# Designing a minibinder for dihydrofolate reductase

This site on dihydrofolate reductase from Alphaproteobacteria poses a mixed chemical problem. Its largely hydrophobic pocket holds an acidic side chain, while arginines and a lysine line the rim, so a binder must cover greasy surface while accommodating both kinds of charge.

Target sequence: MLTLVVARARGGAIGRDGTIPWAAPEDLAFFQRETLGGAVIMGRRTWESLPKRPLPRRMNIVVTSQPLEGDALFTSFEAAIPAAEAAGHARIYSIGGARVFSEHLPLADRLLVTEVDLEVPDADTFFPAFDPKDWNLATRIALRSEAPACVLYEYLRRR

Starting binder, 78 residues: DDEDRDKQFIKAIEQFLKLSEADKKKFLELYDEVEKMSSEERIAFLISKGFSEEDARALDLLIRNGEFDPASAQPPYL

Co-folded model of the target and the binder:
Amino acid sequence: MLTLVVARARGGAIGRDGTIPWAAPEDLAFFQRETLGGAVIMGRRTWESLPKRPLPRRMNIVVTSQPLEGDALFTSFEAAIPAAEAAGHARIYSIGGARVFSEHLPLADRLLVTEVDLEVPDADTFFPAFDPKDWNLATRIALRSEAPACVLYEYLRRR
Amino acid sequence: DDEDRDKQFIKAIEQFLKLSEADKKKFLELYDEVEKMSSEERIAFLISKGFSEEDARALDLLIRNGEFDPASAQPPYL
Repeated sequence: MLTLVVARARGGAIGRDGTIPWAAPEDLAFFQRETLGGAVIMGRRTWESLPKRPLPRRMNIVVTSQPLEGDALFTSFEAAIPAAEAAGHARIYSIGGARVFSEHLPLADRLLVTEVDLEVPDADTFFPAFDPKDWNLATRIALRSEAPACVLYEYLRRR
Repeated sequence: DDEDRDKQFIKAIEQFLKLSEADKKKFLELYDEVEKMSSEERIAFLISKGFSEEDARALDLLIRNGEFDPASAQPPYL
């Protein structure tokens, strides 16, 4: 099962100048609990942005055309999902950035989207638009009521 | 109870996020070593490295719950 996991600000913003200009402890706790024990697929910029690499207790897969070294599987976009499946992972998470999300969105079974009630002026990185007719809202959880408010939405692909 | 444990875990993440960038980096560099220690050893060790007792106890709580990892210190959505 391929799941996209993202926290996005208003307008779909997920970054500005190579950073994420908010922090929500409730979303960080959710992210860890959701992805733990699974496979996580990310792009090179996302891998390099991690404050400590790899994400522990998860199979880390980095999509890149460049030869990289580290405690992860560095692979092509096309080989990433098959590699996770071959390693026995039923829970496969796409965790960004914007290009990786765009490439995975057509393949995704599930979206876990945290809506962060914040404007990000001059945002330069966005989560791809998805058509609401293709998705069923299965779950809504208010993670954080204080500013910025955070609401988690689970979408399941309509078949 | 599970609700109180979740609230404590979220508070400990919040305390970590309020650390200076230098202190965050220091903790992340020590993580693999302190993860192996008992709670008492870990708190004493972190204090010896310059963390306040309050910060050392919050960082210990993050590790003891077994759910925190240092890469969750910011979302990886870039």

The binder lays two helices against the rim and threads its C-terminal loop into the pocket. All structures and outcomes here come from computation, with no affinity measured. Each candidate is compared with the reference, the best design so far, and mutated positions always belong to the binder.

1. What follows from D to K at position 69 and S to T at 72, both in the loop? Result: The pair is predicted to impair binding. D69 forms a salt bridge with target R58 and a backbone-mediated hydrogen bond with target Q32, while S72 only grazes the surface. The candidate has no reliable pose, plausibly because lysine brings positive charge toward an arginine.

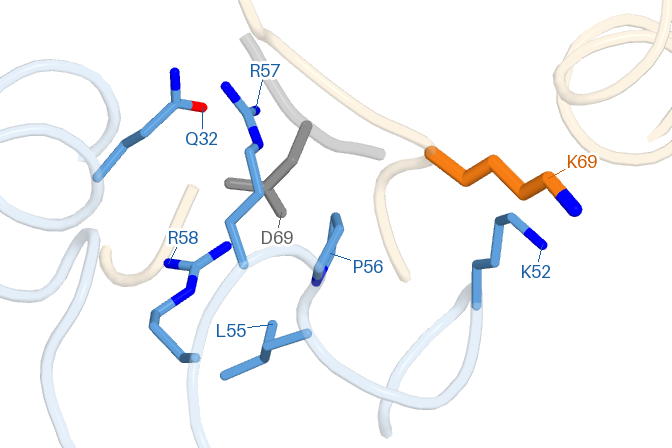
D to K at 69, overlaid on the reference pose near target Q32 and R58, with the old side chain gray, the new one orange and target residues blue. The close-ups each come from a single predicted structure, whose polar contacts are dashed; only those that persist from model to model count as bonds in the text.

2. How do Q to H at position 74 and L to M at 78 affect the loop's end? Result: Predicted binding is essentially unchanged. H74 loses glutamine's contact with target P51. M78 still rests against target G18, T19 and I20, though without leucine's backbone hydrogen bonds to target T46 and G97. The reference stays.

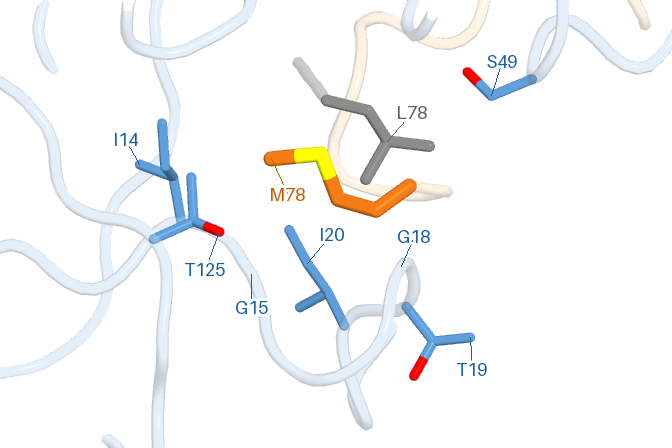
L to M at 78 beside target G18, T19 and I20, with the old binder overlaid on the new pose.

3. What about E to D at position 67, D to E at 69 and Y to H at 77? Result: These mutations are predicted to impair binding. The pose shifts: D67 takes over the bridge to target R58, and E69 pairs with target K52. In the pocket, H77 hydrogen-bonds to the backbone of target V5, A7 and I95 but loses tyrosine's contact with target F31. Preserving charge does not necessarily preserve partners.

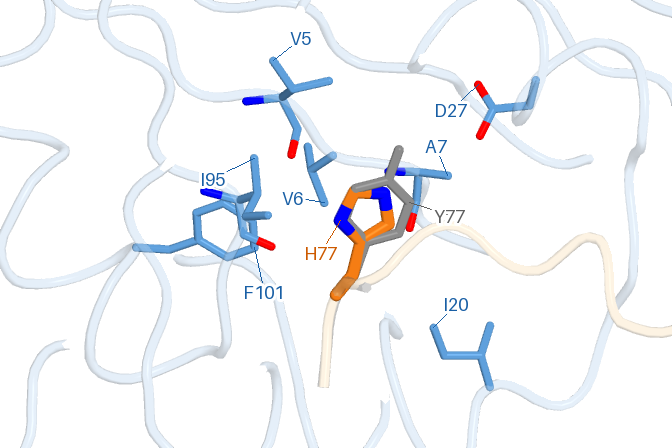
Y to H at 77 among target V5, A7 and I95.

4. What happens with I to V at position 13, D to F at 32 and E to Q at 67? Result: The trio is predicted to impair binding severely. In the reference, I13 on the first helix covers target P25, L28 and A29, while D32 and E67 pair with target K52 and R33. No dependable pose emerges, perhaps because a hydrophobic contact shrinks just as both charges disappear.

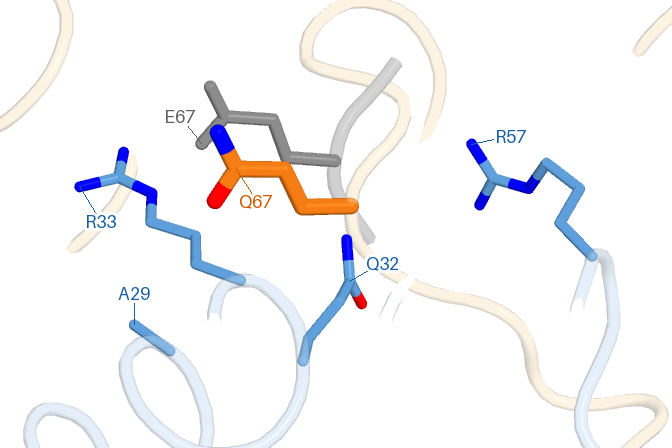
E to Q at 67 near target Q32 and R33, overlaid on the reference pose.

5. How does the binder respond to I to F at position 10 and A to K at 71? Result: Predicted binding is greatly impaired. I10 normally lies against target P25 and E26, and the loop's A71 against target L55. The new placement is uncertain, but both replacements are larger, and lysine may suit a leucine neighbor poorly.

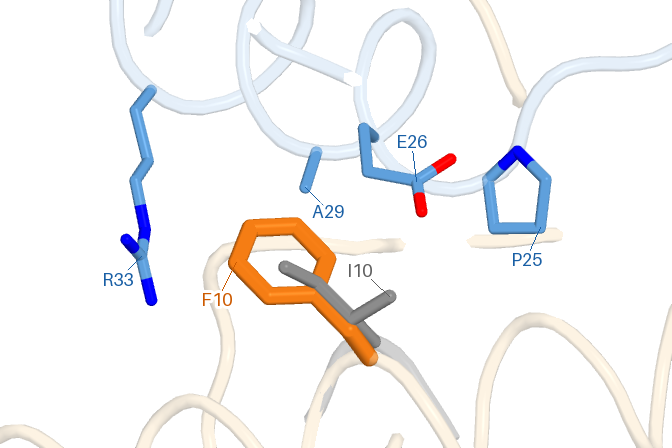
I to F at 10 near target P25 and E26, overlaid on the reference pose.

6. What comes of D to E at position 6, D to K at 69 and S to H at 72? Result: This combination is predicted to impair binding sharply. The model cannot settle on a pose. E6 retains the charge that pairs D6 with target R33, whereas K69 again reverses the charge facing target R58, making it the likelier culprit.

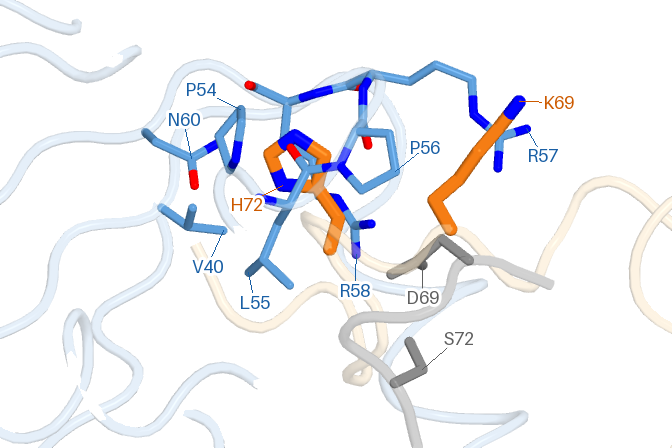
D to K at 69 and S to H at 72 near target P56, R57 and R58, overlaid on the reference pose.

7. What do L to Q at position 17 and L to M at 78 do together? Result: Predicted binding holds about level. L17, on the first helix, sits against target A23, P25 and L28, which glutamine merely brushes. M78 again keeps its contacts with target G18, T19 and I20. Neither leucine seems essential, and the reference stays.

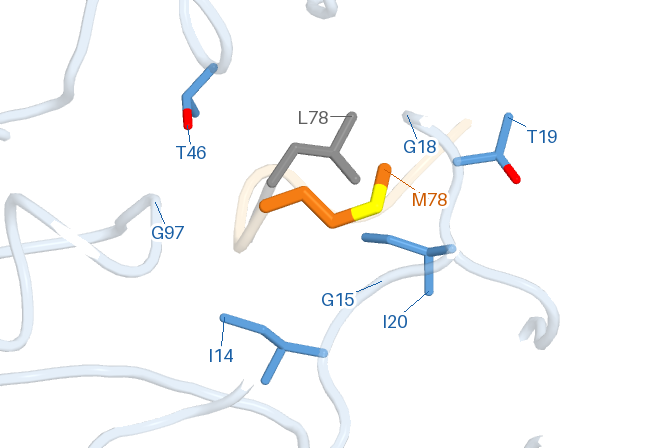
L to M at 78 beside target G18, T19 and I20.

8. How does D to K at position 69 fare with S to L at 72? Result: The mutations are predicted to impair binding, and the pose is unreliable. Every K69 candidate has now fared worse, whatever replaces serine. That points to the lost pairing with target R58 and says little about position 72.

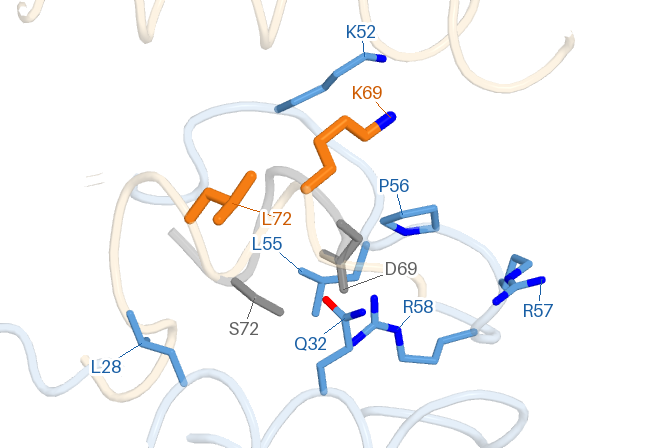
D to K at 69 and S to L at 72 near target L28, Q32 and R58.

9. What is the effect of L to M at position 28 and L to F at 78? Result: Binding is predicted to stay much the same. M28, on the second helix, preserves the contact with target P51. F78 only skims target I14, I20 and T46, and elsewhere binder F68 loses its backbone hydrogen bond to target R57. The terminal position appears forgiving, but nothing is carried forward.

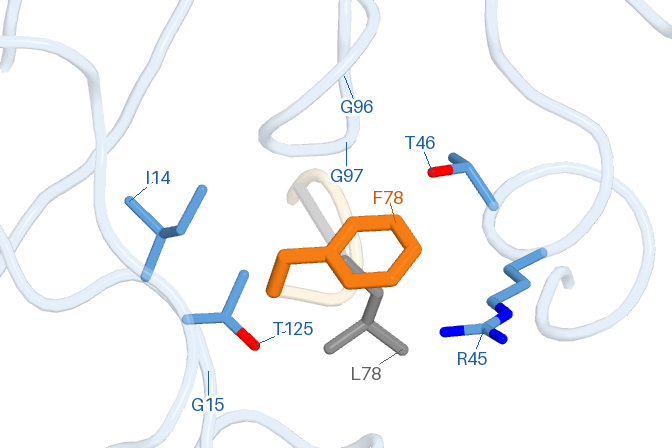
L to F at 78 near target I14, T46 and G97.

10. What about L to V at position 28 and P to E at 70? Result: The prediction is impaired binding. Binder L28 and P70 normally touch target P51 and K52, respectively, and this candidate has no trustworthy pose. Valine may be too short, or the loop may need proline's rigidity more than an acid near lysine.

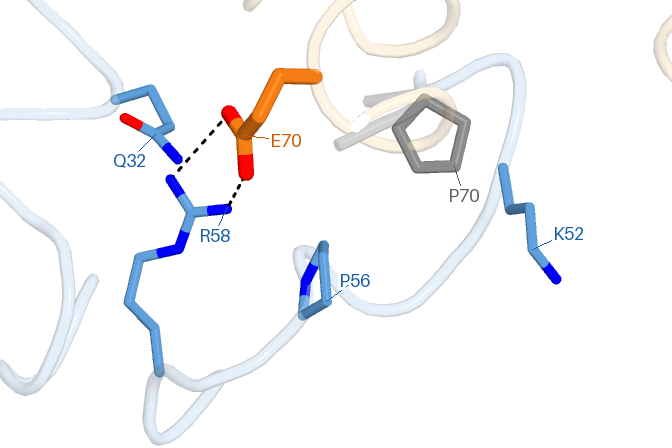
P to E at 70 near target K52, P56 and R58.

11. What follows from L to T at position 17, A to M at 71 and P to Y at 76? Result: Together they are predicted to impair binding. P76 normally nestles against target F31 and I95, with A71 against target L55. Larger side chains could crowd this stretch, while threonine offers less hydrophobic surface on the helix. With the pose unresolved, the cause remains uncertain.

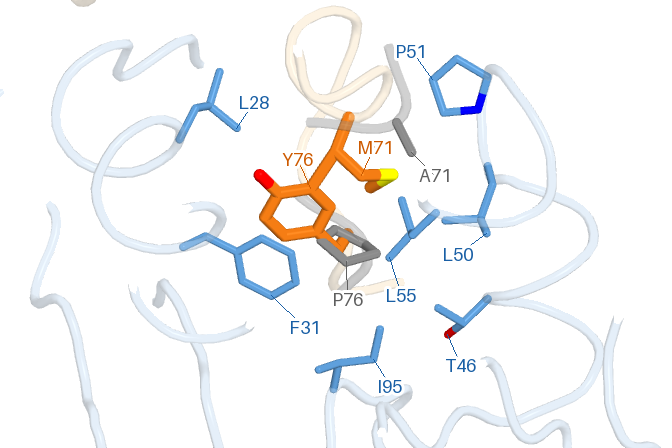
P to Y at 76 and A to M at 71 among target F31, L55 and I95.

12. How does the design take L to D at position 28, E to W at 67 and Y to W at 77? Result: These mutations are predicted to impair binding heavily, leaving no credible pose. Aspartate puts charge where leucine met target P51, and W67 cannot form a salt bridge. W77 may also overfill the space tyrosine occupies beside target V5, V6, A7 and F31.

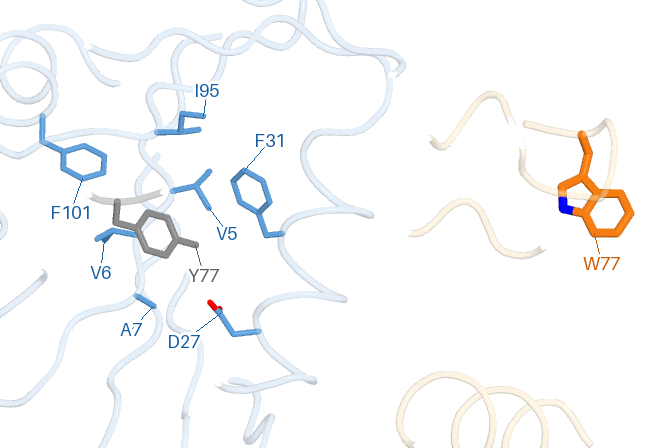
Y to W at 77 among target V5, A7 and F31, overlaid on the reference pose.

13. What happens with I to L at position 10, E to H at 67 and D to T at 69? Result: Predicted binding is much impaired. The loop gives up the acids that paired with target R33 and R58, and leucine reshapes the side chain facing target P25. The pose is undetermined, although losing D69 fits the earlier pattern.

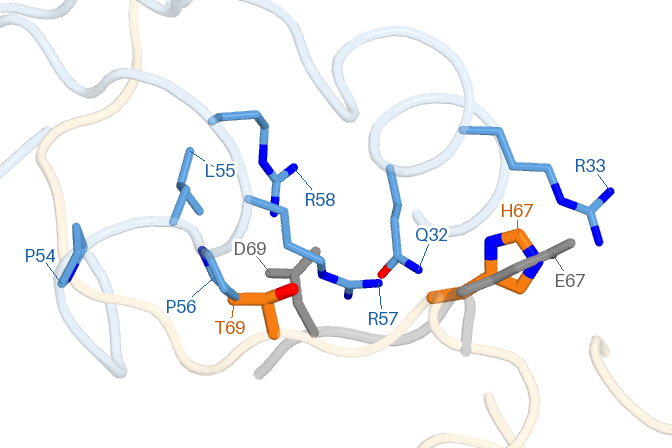
D to T at 69 and E to H at 67 near target R33 and R58, overlaid on the reference pose.

14. What comes of F to M at position 9, L to M at 28 and E to R at 67? Result: No appreciable change in binding is predicted. M9 still touches target A29, and M28 reaches target K52 as well as P51. R67 loses the bridge to target R33 but keeps the backbone-mediated hydrogen bond with target Q32. An acid at 67 therefore looks dispensable. The reference stays.

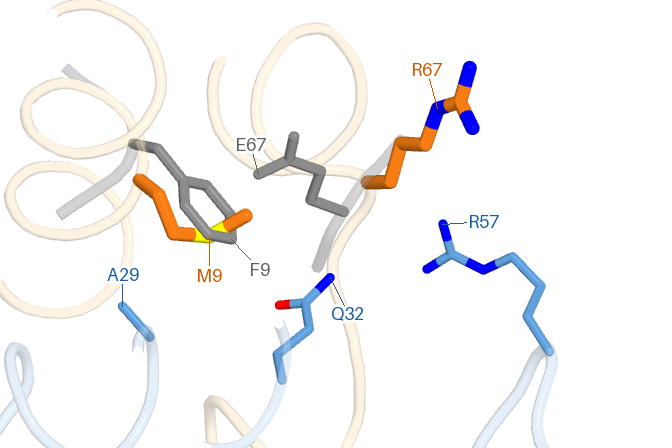
E to R at 67 and F to M at 9 near target A29 and Q32, with the old binder overlaid on the new pose.

15. What about L to N at position 17, E to R at 67 and P to E at 70? Result: The set is predicted to impair binding substantially, with no dependable pose. Since R67 was just tolerated, suspicion falls on N17, short and polar beside target P25, or on losing the proline against target K52. Both E70 candidates have fared worse.

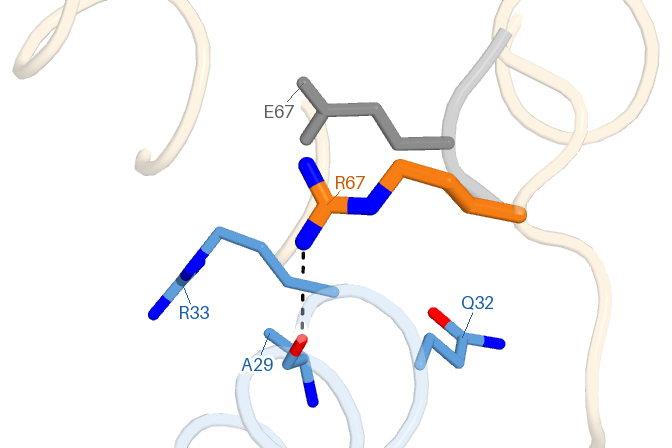
E to R at 67 near target A29, Q32 and R33.

16. How do L to Q at position 17 and S to F at 72 play out? Result: They are predicted to improve binding greatly. Where serine hardly reached the target, F72 lies against target L28 and Q32. Binder D69 gains a hydrogen bond to target Q32 and A71 meets target F31, although F9 leaves target A29. Q17 makes only glancing contact and brought no gain in candidate 7, so the added aromatic surface is the likelier cause, though untested alone. Both mutations enter the new reference.

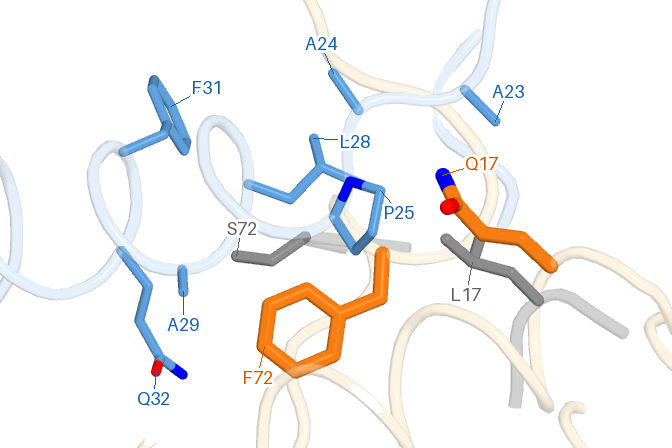
L to Q at 17 and S to F at 72 near target P25, L28 and Q32.

17. What is the effect of D to Q at position 6, E to Y at 67 and Y to L at 77? Result: Binding is predicted to be severely impaired, and the pose is unreliable. Q6 lacks the charge for target R33, while E67 had only its backbone-mediated bond with target Q32. In this reference, Y77 sits against target F31 and F101 and hydrogen-bonds to target D27. Leucine supplies neither ring nor hydroxyl, which may be costly.

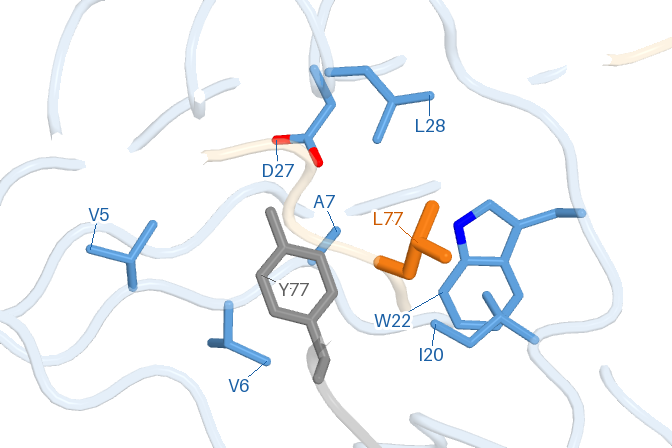
Y to L at 77 near target V5, A7 and D27, overlaid on the reference pose.

18. What follows from E to I at position 14, E to H at 67 and F to Y at 68? Result: The three are predicted to impair binding markedly. I14 still touches target P25, and H67 keeps the bond with target Q32 while reaching target R57. Y68 loses the backbone hydrogen bond to target R57, and binder I10 slips off target P25. Candidates 9 and 14 tolerated losing that bond, so the contacts do not readily explain so large a drop.

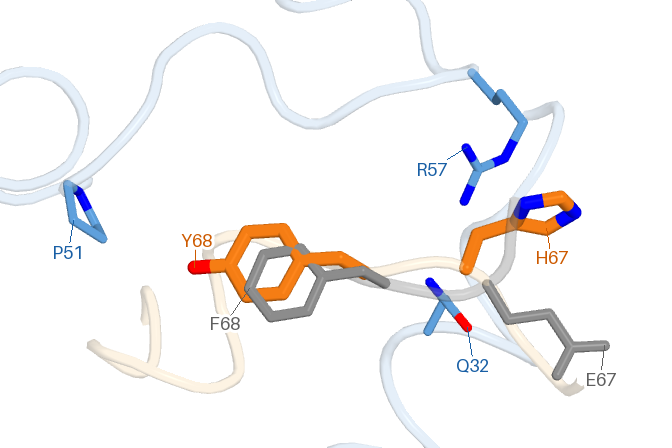
E to H at 67 and F to Y at 68 near target Q32 and R57.

19. How does the binder fare with D to E at position 6, L to F at 28 and L to M at 78? Result: The combination is predicted to improve binding. E6 keeps the salt bridge with target R33, and F28 spans target P51 and K52. M78 adds contact with target G15 while giving up the backbone hydrogen bonds. Broader packing may explain the gain, but no mutation is isolated. All three are carried forward.

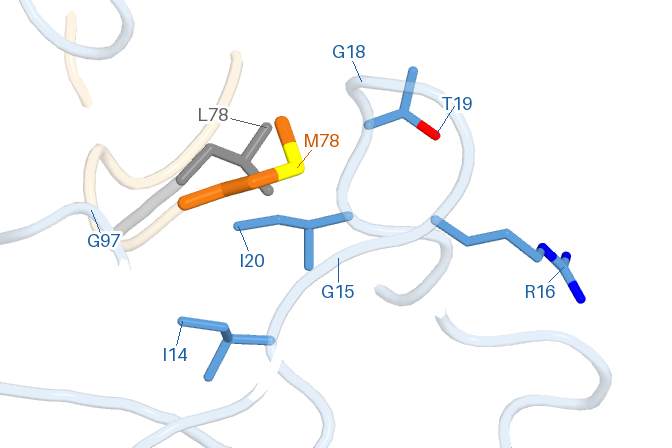
L to M at 78 beside target G15, G18, T19 and I20.

Candidate 19 is the best design overall, carrying E6, Q17, F28, F72 and M78. It has a confidently modelled interface and is predicted to bind far better than the starting binder.

Final sequence: DDEDREKQFIKAIEQFQKLSEADKKKFFELYDEVEKMSSEERIAFLISKGFSEEDARALDLLIRNGEFDPAFAQPPYM

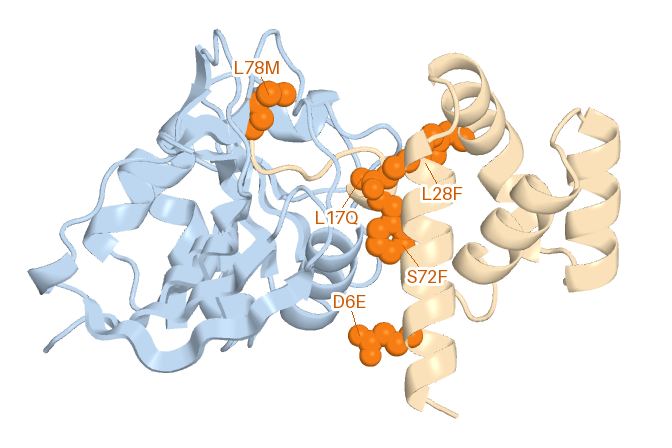
The final complex, with the target pale blue, the binder pale orange and side chains that differ from the start shown as orange spheres.

## What this target wants

In the pocket, the predictions favor a compact P76 against target F31 and I95, followed by Y77, whose ring meets hydrophobic walls and whose hydroxyl can pair with target D27. At the entrance they favor an aromatic F72 over target L28 and Q32, with A71 kept small and P70 retained.

Around the rim, the favored pattern is acids at binder positions 6, 32 and 69, facing target R33, K52 and R58. Between them, I10 and I13 cover target P25, and a large hydrophobic residue at 28 covers target P51. Position 78 tolerates several hydrophobic side chains, 17 accepts glutamine, and 67 need not be acidic.

Because mutations came in groups, the warnings are inferences. The predictions argue against lysine at 69, glutamate at 70, long side chains at 71, short or acidic ones at 28, and exchanging Y77 for histidine, tryptophan or leucine.